# Antibody Fv variants against a Microbacterium Ig-like domain-containing protein

The target is an Ig-like domain-containing protein from Microbacterium, possibly a single domain of it: MLHSIDISQPPPPTAYCVPWVVTRGDRTHPVVMNAGKEAVDFVKVLRSDAQDGRLVDLWGQVLPTETIELCLCDSNVDDVVITIAWFRQRDGLEYVWRFVV

Starting Fv, with heavy (HC) and light (LC) chains each numbered sequentially: VH: QVQLVQSGAEVKKPGASVKVSCKASGYTFTDNDINWVRQATGQGLEWMGWMDPHNGNTGYAQKFQGRVTMTRNTSISTAYMELSSLRSEDTAVYYCAREKQPTVELTIFQLDVWGQGTTVTVSS VL: QSVLTQPPSVSAAPGQKVTISCSGSSSLGGFIDVYWYQQLPGTAPKLLIYSNNKRASGIPDRFSGSKSGTSATLGITGLQTGDEADYYCGTVDYSSGVELVFGGGTKLTVL

Backbone model:
């Protein structure tokens, strides 16, 4: 898991497990669910090694149980790393999590 | 010693409200969600909801939405559960329970410390 | 009705092994993490097992848990008379929000 480096933010006071559950299926259409108890804010998804400017989506607020399907049909899934960034309402801090399919 | 101590037994009439308190000690109260679970006589456990003492956020079971309110007073490390419009079916023991803070794996609702329970009797 | 099904009772002699089953349904949504709680007579529940097979702090290794699909099992070996209690499984139900749900409970009698 990657956290943003922002020295103006206090460090997280305690450990935090990311809320995301990924269902991979055939690997080209992974489904991401918020499996936590709380909504998360300013969620955005980035794809590494995609062409420049290929932001997957700005998801905004993602409620518990909400699912979003990614389409990686035009990617080499063996080379793709997906990065999710979001803000946790409890502490106002940005969190980053990366996964492969 | 991590401990949750609840208020004493209550007897209520149908239509009234009850407010149960749960005082925490032995840990930093705002670090862990407090859950409420009830158990009618001879019956199983029924989850009612959670409350995050840090910010007061809550999530209620759909069955209790509109009748339950969970709050806290952080200056005295105390959580509260209020149930309104009481019916005889609400007669139960009401427990507060601390949710263990997750670590490296996604685990919610791990209720590791429980209060002693508060008997609420609703009778005509 | 509970979405988790447990047998209402099981029994075994001291020193023996018993298993308690917990069956869910595919309609729960998401992945299923199973918890097990022991409730001794007249007391609050006590966490035994979390994340399907991990023992809570202070729980002896004669208590074990496992899960396969939507079915979970609590195993208790070396039964003692002090194990006579009600046992509840629990899980997260994602189908209508994020809710903790419990099975109906299993009364263990040690004969």
């Amino acid at each position: 898991m990657l956290h943003s480096i922002d020295i103006s933010q206090p460090p997280p006071p305690t450990a935090y497990c990311v809320p995301w559950v990924v269902t991979r299926g055939d690997r080209t259409h992974p489904v991401v669910m918020n499996a936590g108890k709380e909504a998360v804010d300013f969620v955005k998804v980035l794809r590494s090694d995609a062409q420049d400017g290929r932001l997957v989506d700005l998801w905004g607020q993602v409620l518990p149980t909400e699912t979003i399907e990614l389409c990686l049909c035009d990617s080499n899934v063996d080379d793709v790393v997906i990065t999710i960034a979001w803000f946790r309402q409890r502490d106002g801090l940005e969190y980053v999590w990366r996964f492969v399919v | 010693q991590v401990q949750l101590v609840q208020s004493g037994a209550e007897v209520k009439k149908p239509g009234a409200s009850v407010k149960v308190s749960c005082k925490a000690s032995g840990y930093t109260f705002t670090d862990n969600d407090i859950n409420w679970v009830r158990q009618a006589t001879g019956q199983g456990l029924e989850w009612m909801g959670w409350m995050d003492p840090h910010n007061g956020n809550t999530g209620y079971a759909q069955k209790f939405q509109g009748r339950v309110t969970m709050t806290r007073n952080t200056s005295i490390s105390t959580a509260y559960m209020e149930l309104s419009s009481l019916r005889s079916e609400d007669t139960a023991v009401y427990y507060c329970a601390r949710e263990k803070q997750p670590t490296v794996e996604l685990t919610i609702f791990q209720l590791d410390v429980w209060g002693q329970g508060t008997t609420v009797t609703v009778s005509s | 009705q509970s979405v988790l099904t447990q047998p209402p009772s099981v029994s075994a002699a001291p020193g023996q092994k018993v298993t308690i089953s917990c069956s869910g349904s595919s309609s729960l949504g998401g992945f299923i993490d199973v918890y097990w709680y022991q409730q001794l007579p007249g007391t609050a529940p006590k966490l035994l097992i979390y994340s399907n097979n991990k023992r809570a702090s202070g729980i002896p290794d004669r208590f074990s848990g496992s899960k396969s699909g939507t079915s979970a099992t609590l195993g208790i070996t070396g039964l003692q008379t002090g194990d006579e209690a009600d046992y509840y499984c629990g899980t997260v139900d994602y189908s209508s929000g994020v809710e903790l749900v419990f099975g109906g409970g299993t009364k263990l009698t040690v004969l």

All structures and effects on binding are computed predictions, not measurements.

## Step 1: HC D33K

The replacement HC D33K is predicted to diminish binding sharply. In the starting design, HC D33 of CDR-H1 forms a salt bridge with target K37, whereas the variant has no reliable bound pose. Lysine probably turns an attraction into repulsion between two positive charges. The starting design remains the parent.

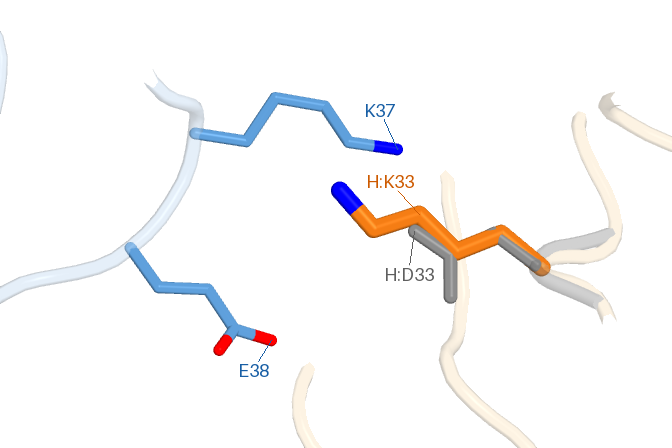
HC D33K overlaid on the parent's pose, with the old side chain in gray, the new one in orange and target K37 and E38 in blue. The close-ups each come from a single predicted structure, whose polar contacts are dashed; a bond that most other predictions lack is treated as absent in the text.

## Step 2: HC F109K

With HC F109K, the modelled interface deteriorates severely. The CDR-H3 phenylalanine lies against target K37, and the variant cannot be placed with confidence. A lysine offers a long hydrocarbon stem for packing, but its charged tip likely makes a second lysine a poor neighbour. HC F109 is retained.

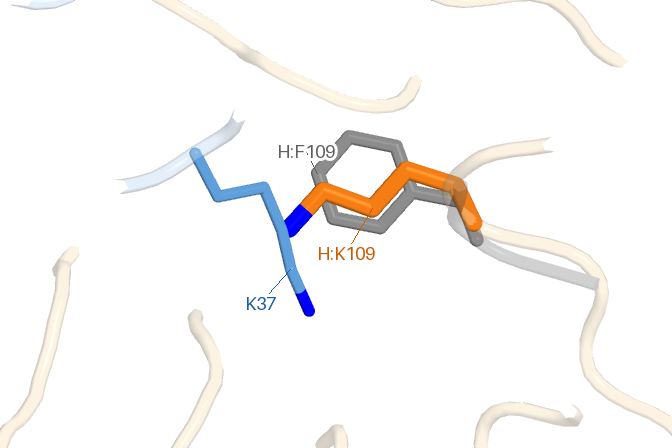
HC F109K superimposed on the parent's pose beside target K37.

## Step 3: LC N53D

LC N53D leaves predicted binding essentially unchanged. Neither asparagine nor aspartate at this CDR-L2 position keeps a contact with the target, which may be why the added charge matters little. The replacement is not adopted.

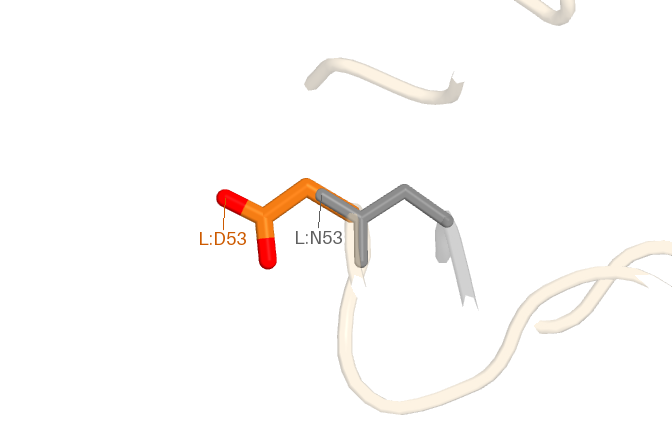
LC N53D, with no target residue near enough to be drawn.

## Step 4: HC H54W

The modelled interface improves with HC H54W, and this variant becomes the parent. The CDR-H2 histidine rests against target R90 and hydrogen-bonds to its backbone. Tryptophan keeps the packing but gives up the hydrogen bond. Its broader ring plausibly covers enough of the arginine to outweigh that loss.

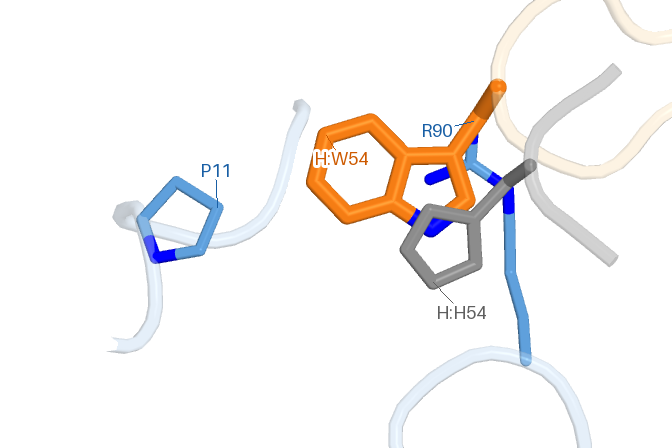
HC H54W with target P11 and R90.

## Step 5: HC W50Q, D52Y and N55E

Together, HC W50Q, D52Y and N55E are predicted to diminish binding. In the parent's CDR-H2, W50 lies against target K37, D52 pairs with target R90, and N55 grazes the same arginine. The variant yields no dependable pose. Losing both an aromatic contact and a salt bridge may be responsible, but the individual effects cannot be separated. The parent stands.

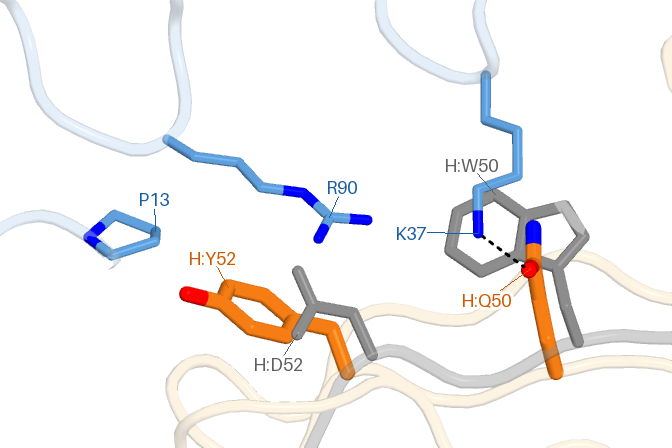
HC D52Y and W50Q with target P13, K37 and R90.

## Step 6: HC D52G, E99R and P102D

Combining HC D52G, E99R and P102D causes a large deterioration of the modelled interface. The set removes the salt bridges from HC D52 to target R90 and from HC E99 to target K37, along with the proline that meets target C17. No convincing pose remains. Arginine facing target K37 could repel it, although any of the replacements may contribute. None is kept.

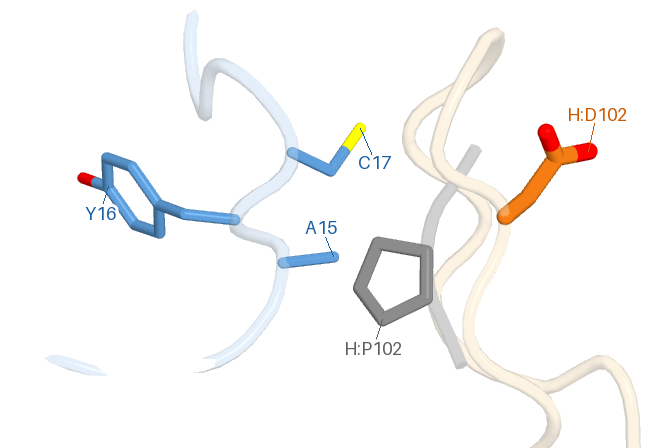
HC P102D laid onto the parent's pose near target A15, Y16 and C17.

## Step 7: HC F109M

Predicted binding holds steady with HC F109M. Methionine packs against target K37 as phenylalanine does. Set beside the lysine of step 2, this suggests that the position needs nonpolar bulk more than an aromatic ring. The parent keeps phenylalanine.

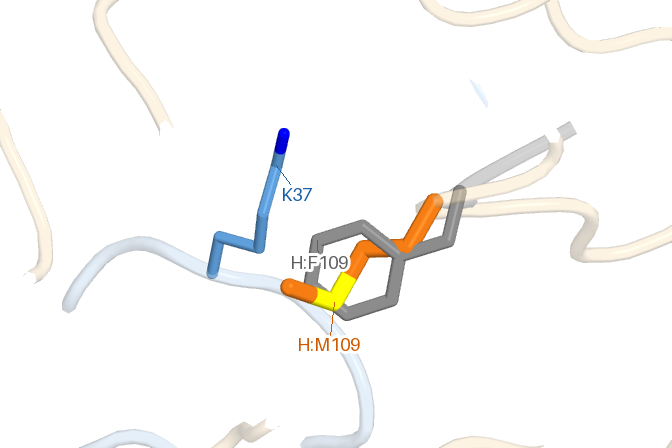
HC F109M next to target K37.

## Step 8: HC W54Y and N55D

HC W54Y with N55D makes no appreciable difference to the modelled interface. Tyrosine takes over the tryptophan's contact with target R90, while HC residue 55 only brushes that arginine in either form. Another large aromatic ring thus appears adequate, and the new acid forms no salt bridge. The parent is unchanged.

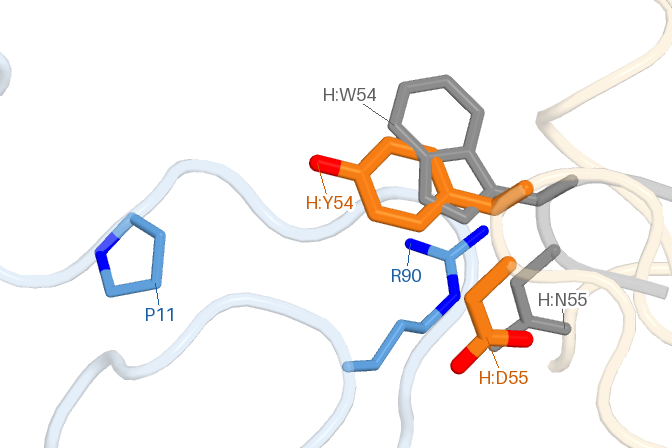
HC W54Y and N55D with target P11 and R90.

## Step 9: HC W54D and L106F

The pair HC W54D and L106F is predicted to diminish binding. Aspartate loses the tryptophan's hold on target R90, despite its complementary charge. HC F106 extends the leucine's contact with target C17 to V18, P19, A35 and G36, and HC D33 gains a salt bridge to target R90. The lost ring may outweigh these gains, or phenylalanine may fit poorly despite touching more. Both replacements are dropped.

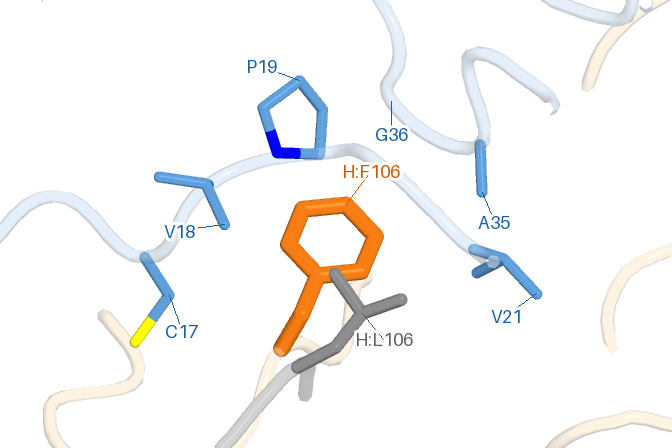
HC L106F among target C17, V18, P19, V21, A35 and G36.

## Step 10: HC L106K

HC L106K is about neutral for predicted binding. Leucine contacts target C17, and lysine reaches both C17 and V18, presumably through its hydrocarbon stem. This CDR-H3 site accepts a positive charge more readily than HC positions 33 and 109, which face target K37. Leucine stays in the parent.

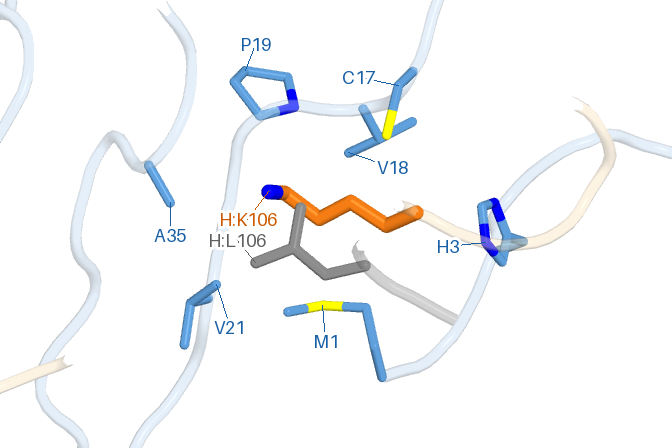
HC L106K with nearby target residues, including C17, V18 and P19.

## Step 11: HC W54G and F109Q

The modelled interface deteriorates greatly under HC W54G and F109Q. The parent's rings cover target R90 and K37, respectively, and without them the pose is uncertain. Glycine has no side chain and glutamine is polar, so packing probably suffers at both basic residues. The variant is set aside.

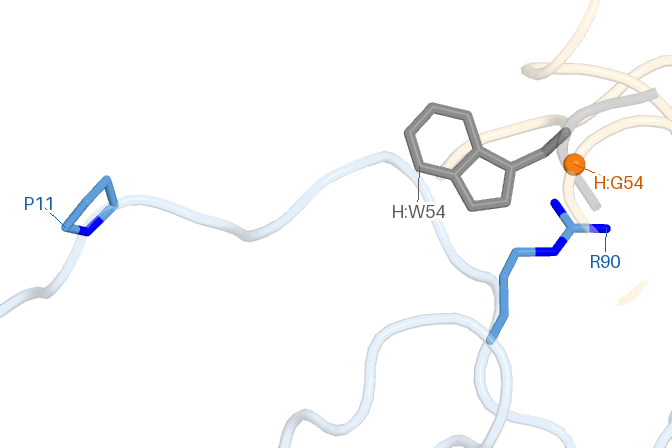
HC W54G with target P11 and R90.

## Step 12: HC W50A and Q101M

HC W50A plus Q101M is predicted to diminish binding. Alanine scarcely reaches target K37, against which the tryptophan packs, while methionine preserves the glutamine's contact with target A15. The contacts point to the missing ring as the likelier cause, though neither replacement is tested alone. The parent is retained.

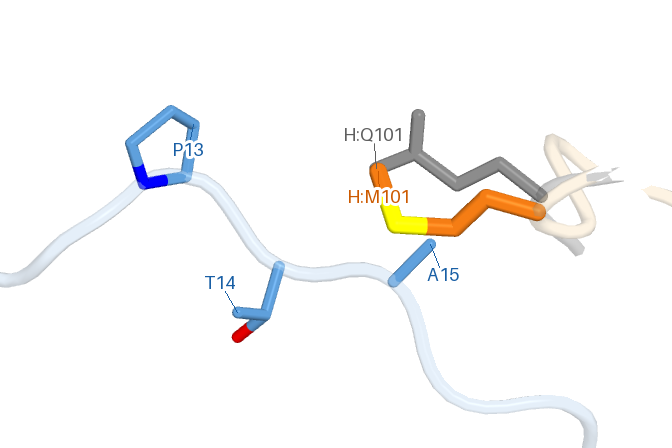
HC Q101M beside target P13, T14 and A15.

## Step 13: HC D31K, W50K and L106E

With HC D31K, W50K and L106E, predicted binding diminishes steeply. The original residues contact target T14, K37 and C17, respectively, and the variant has no trustworthy pose. Lysine near target K37 and glutamate on a largely nonpolar patch are both plausible liabilities. Nothing is carried forward.

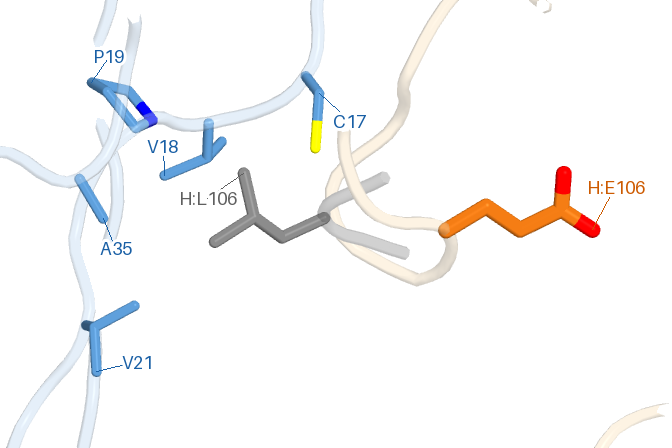
HC L106E overlaid on the parent's pose with target C17, V18, P19, V21 and A35.

## Step 14: HC L106F, T107N and F109E

The modelled interface deteriorates when HC L106F, T107N and F109E are combined. HC F106 only skims target C17, V18 and W20, and HC residue 107 stays at the margin of target C17. HC E109 makes no lasting contact, and HC I108 also loses target K37, although LC V98 now meets it. An opposite charge therefore seems insufficient to replace nonpolar packing around this lysine. The set is not adopted.

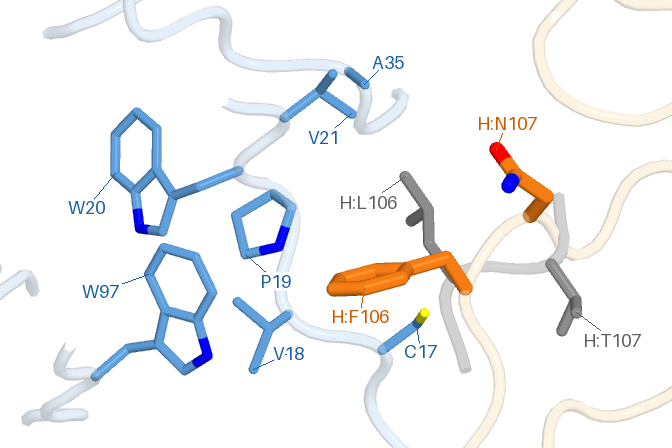
HC L106F and T107N with target residues including C17, V18 and W20.

## Step 15: HC D52Y and LC G29K

HC D52Y with LC G29K is predicted to boost binding, giving a new parent. Tyrosine trades the aspartate's salt bridge to target R90 for packing, and HC W54 loses its contact with that arginine. HC D33 now supplies a salt bridge to target R90, while target E38 gains packing from HC W50 and a hydrogen bond from HC N57. LC K29 lightly touches target M33 and T65, where glycine has no stable contact.

The reorganisation around target R90 may explain the gain, but neither replacement is isolated. HC D52Y also appears in step 5, so its accompanying replacements evidently matter.

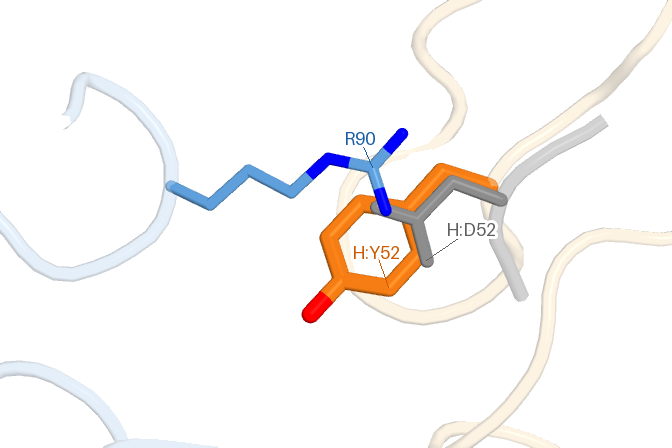
HC D52Y beside target R90.

## Step 16: HC W54H, HC I108L and LC V92T

With HC W54H, HC I108L and LC V92T, the modelled interface improves, and all three are kept. HC W54 lies against target P11 in the parent, whereas histidine makes no persistent contact. The large ring may be dispensable now that HC Y52 covers target R90. HC L108 adds target G36 to the isoleucine's contact with K37, and HC L106 gains target A35. LC residue 92 has no stable target contact before or after, so contacts cannot explain any part it plays. A closer CDR-H3 fit is a plausible but unisolated cause.

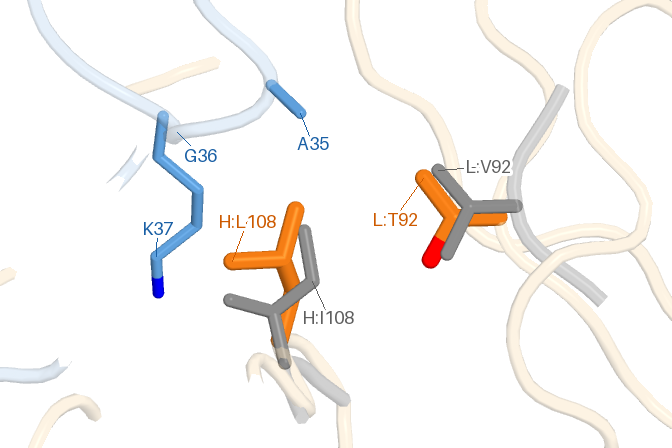
HC I108L and LC V92T with target A35, G36 and K37.

## Final design

The best design overall is the variant from step 16: VH: QVQLVQSGAEVKKPGASVKVSCKASGYTFTDNDINWVRQATGQGLEWMGWMYPHNGNTGYAQKFQGRVTMTRNTSISTAYMELSSLRSEDTAVYYCAREKQPTVELTLFQLDVWGQGTTVTVSS VL: QSVLTQPPSVSAAPGQKVTISCSGSSSLKGFIDVYWYQQLPGTAPKLLIYSNNKRASGIPDRFSGSKSGTSATLGITGLQTGDEADYYCGTTDYSSGVELVFGGGTKLTVL

It carries HC D52Y, HC I108L, LC G29K and LC V92T, with HC position 54 back at histidine. Its predicted binding is far better than that of the start, and its interface is modelled with moderate confidence.

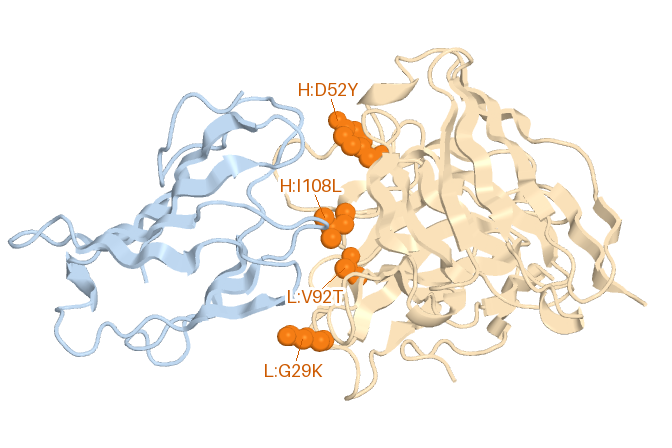
The final complex, with the target in pale blue, the binder in pale orange and side chains that differ from the start as orange spheres.

## What the target wants from a binder

The predictions favor surrounding target K37, in a site made mostly of loops, with both acids and nonpolar bulk. HC D33 and E99 provide the salt bridges, while HC W50, L108 and F109 provide packing, with methionine an acceptable alternative at HC 109. At target R90 they favor a large aromatic ring at HC 52 or 54 together with a nearby acid, roles filled by HC Y52 and D33 in the final design.

Around this core, HC Q101, P102 and L106 cover target A15, C17, P19 and A35, and HC 106 tolerates lysine. LC I32 meets target V21, and LC Y94 lies against target M33, A35 and T65 while hydrogen-bonding to the A35 backbone. Neither LC position is varied, so their preferences are untested.

The predictions argue against positive charge facing target K37. They also disfavor, on evidence from combined replacements, small or polar residues in place of the rings that cover target K37 and R90, even when the variant gains contacts elsewhere.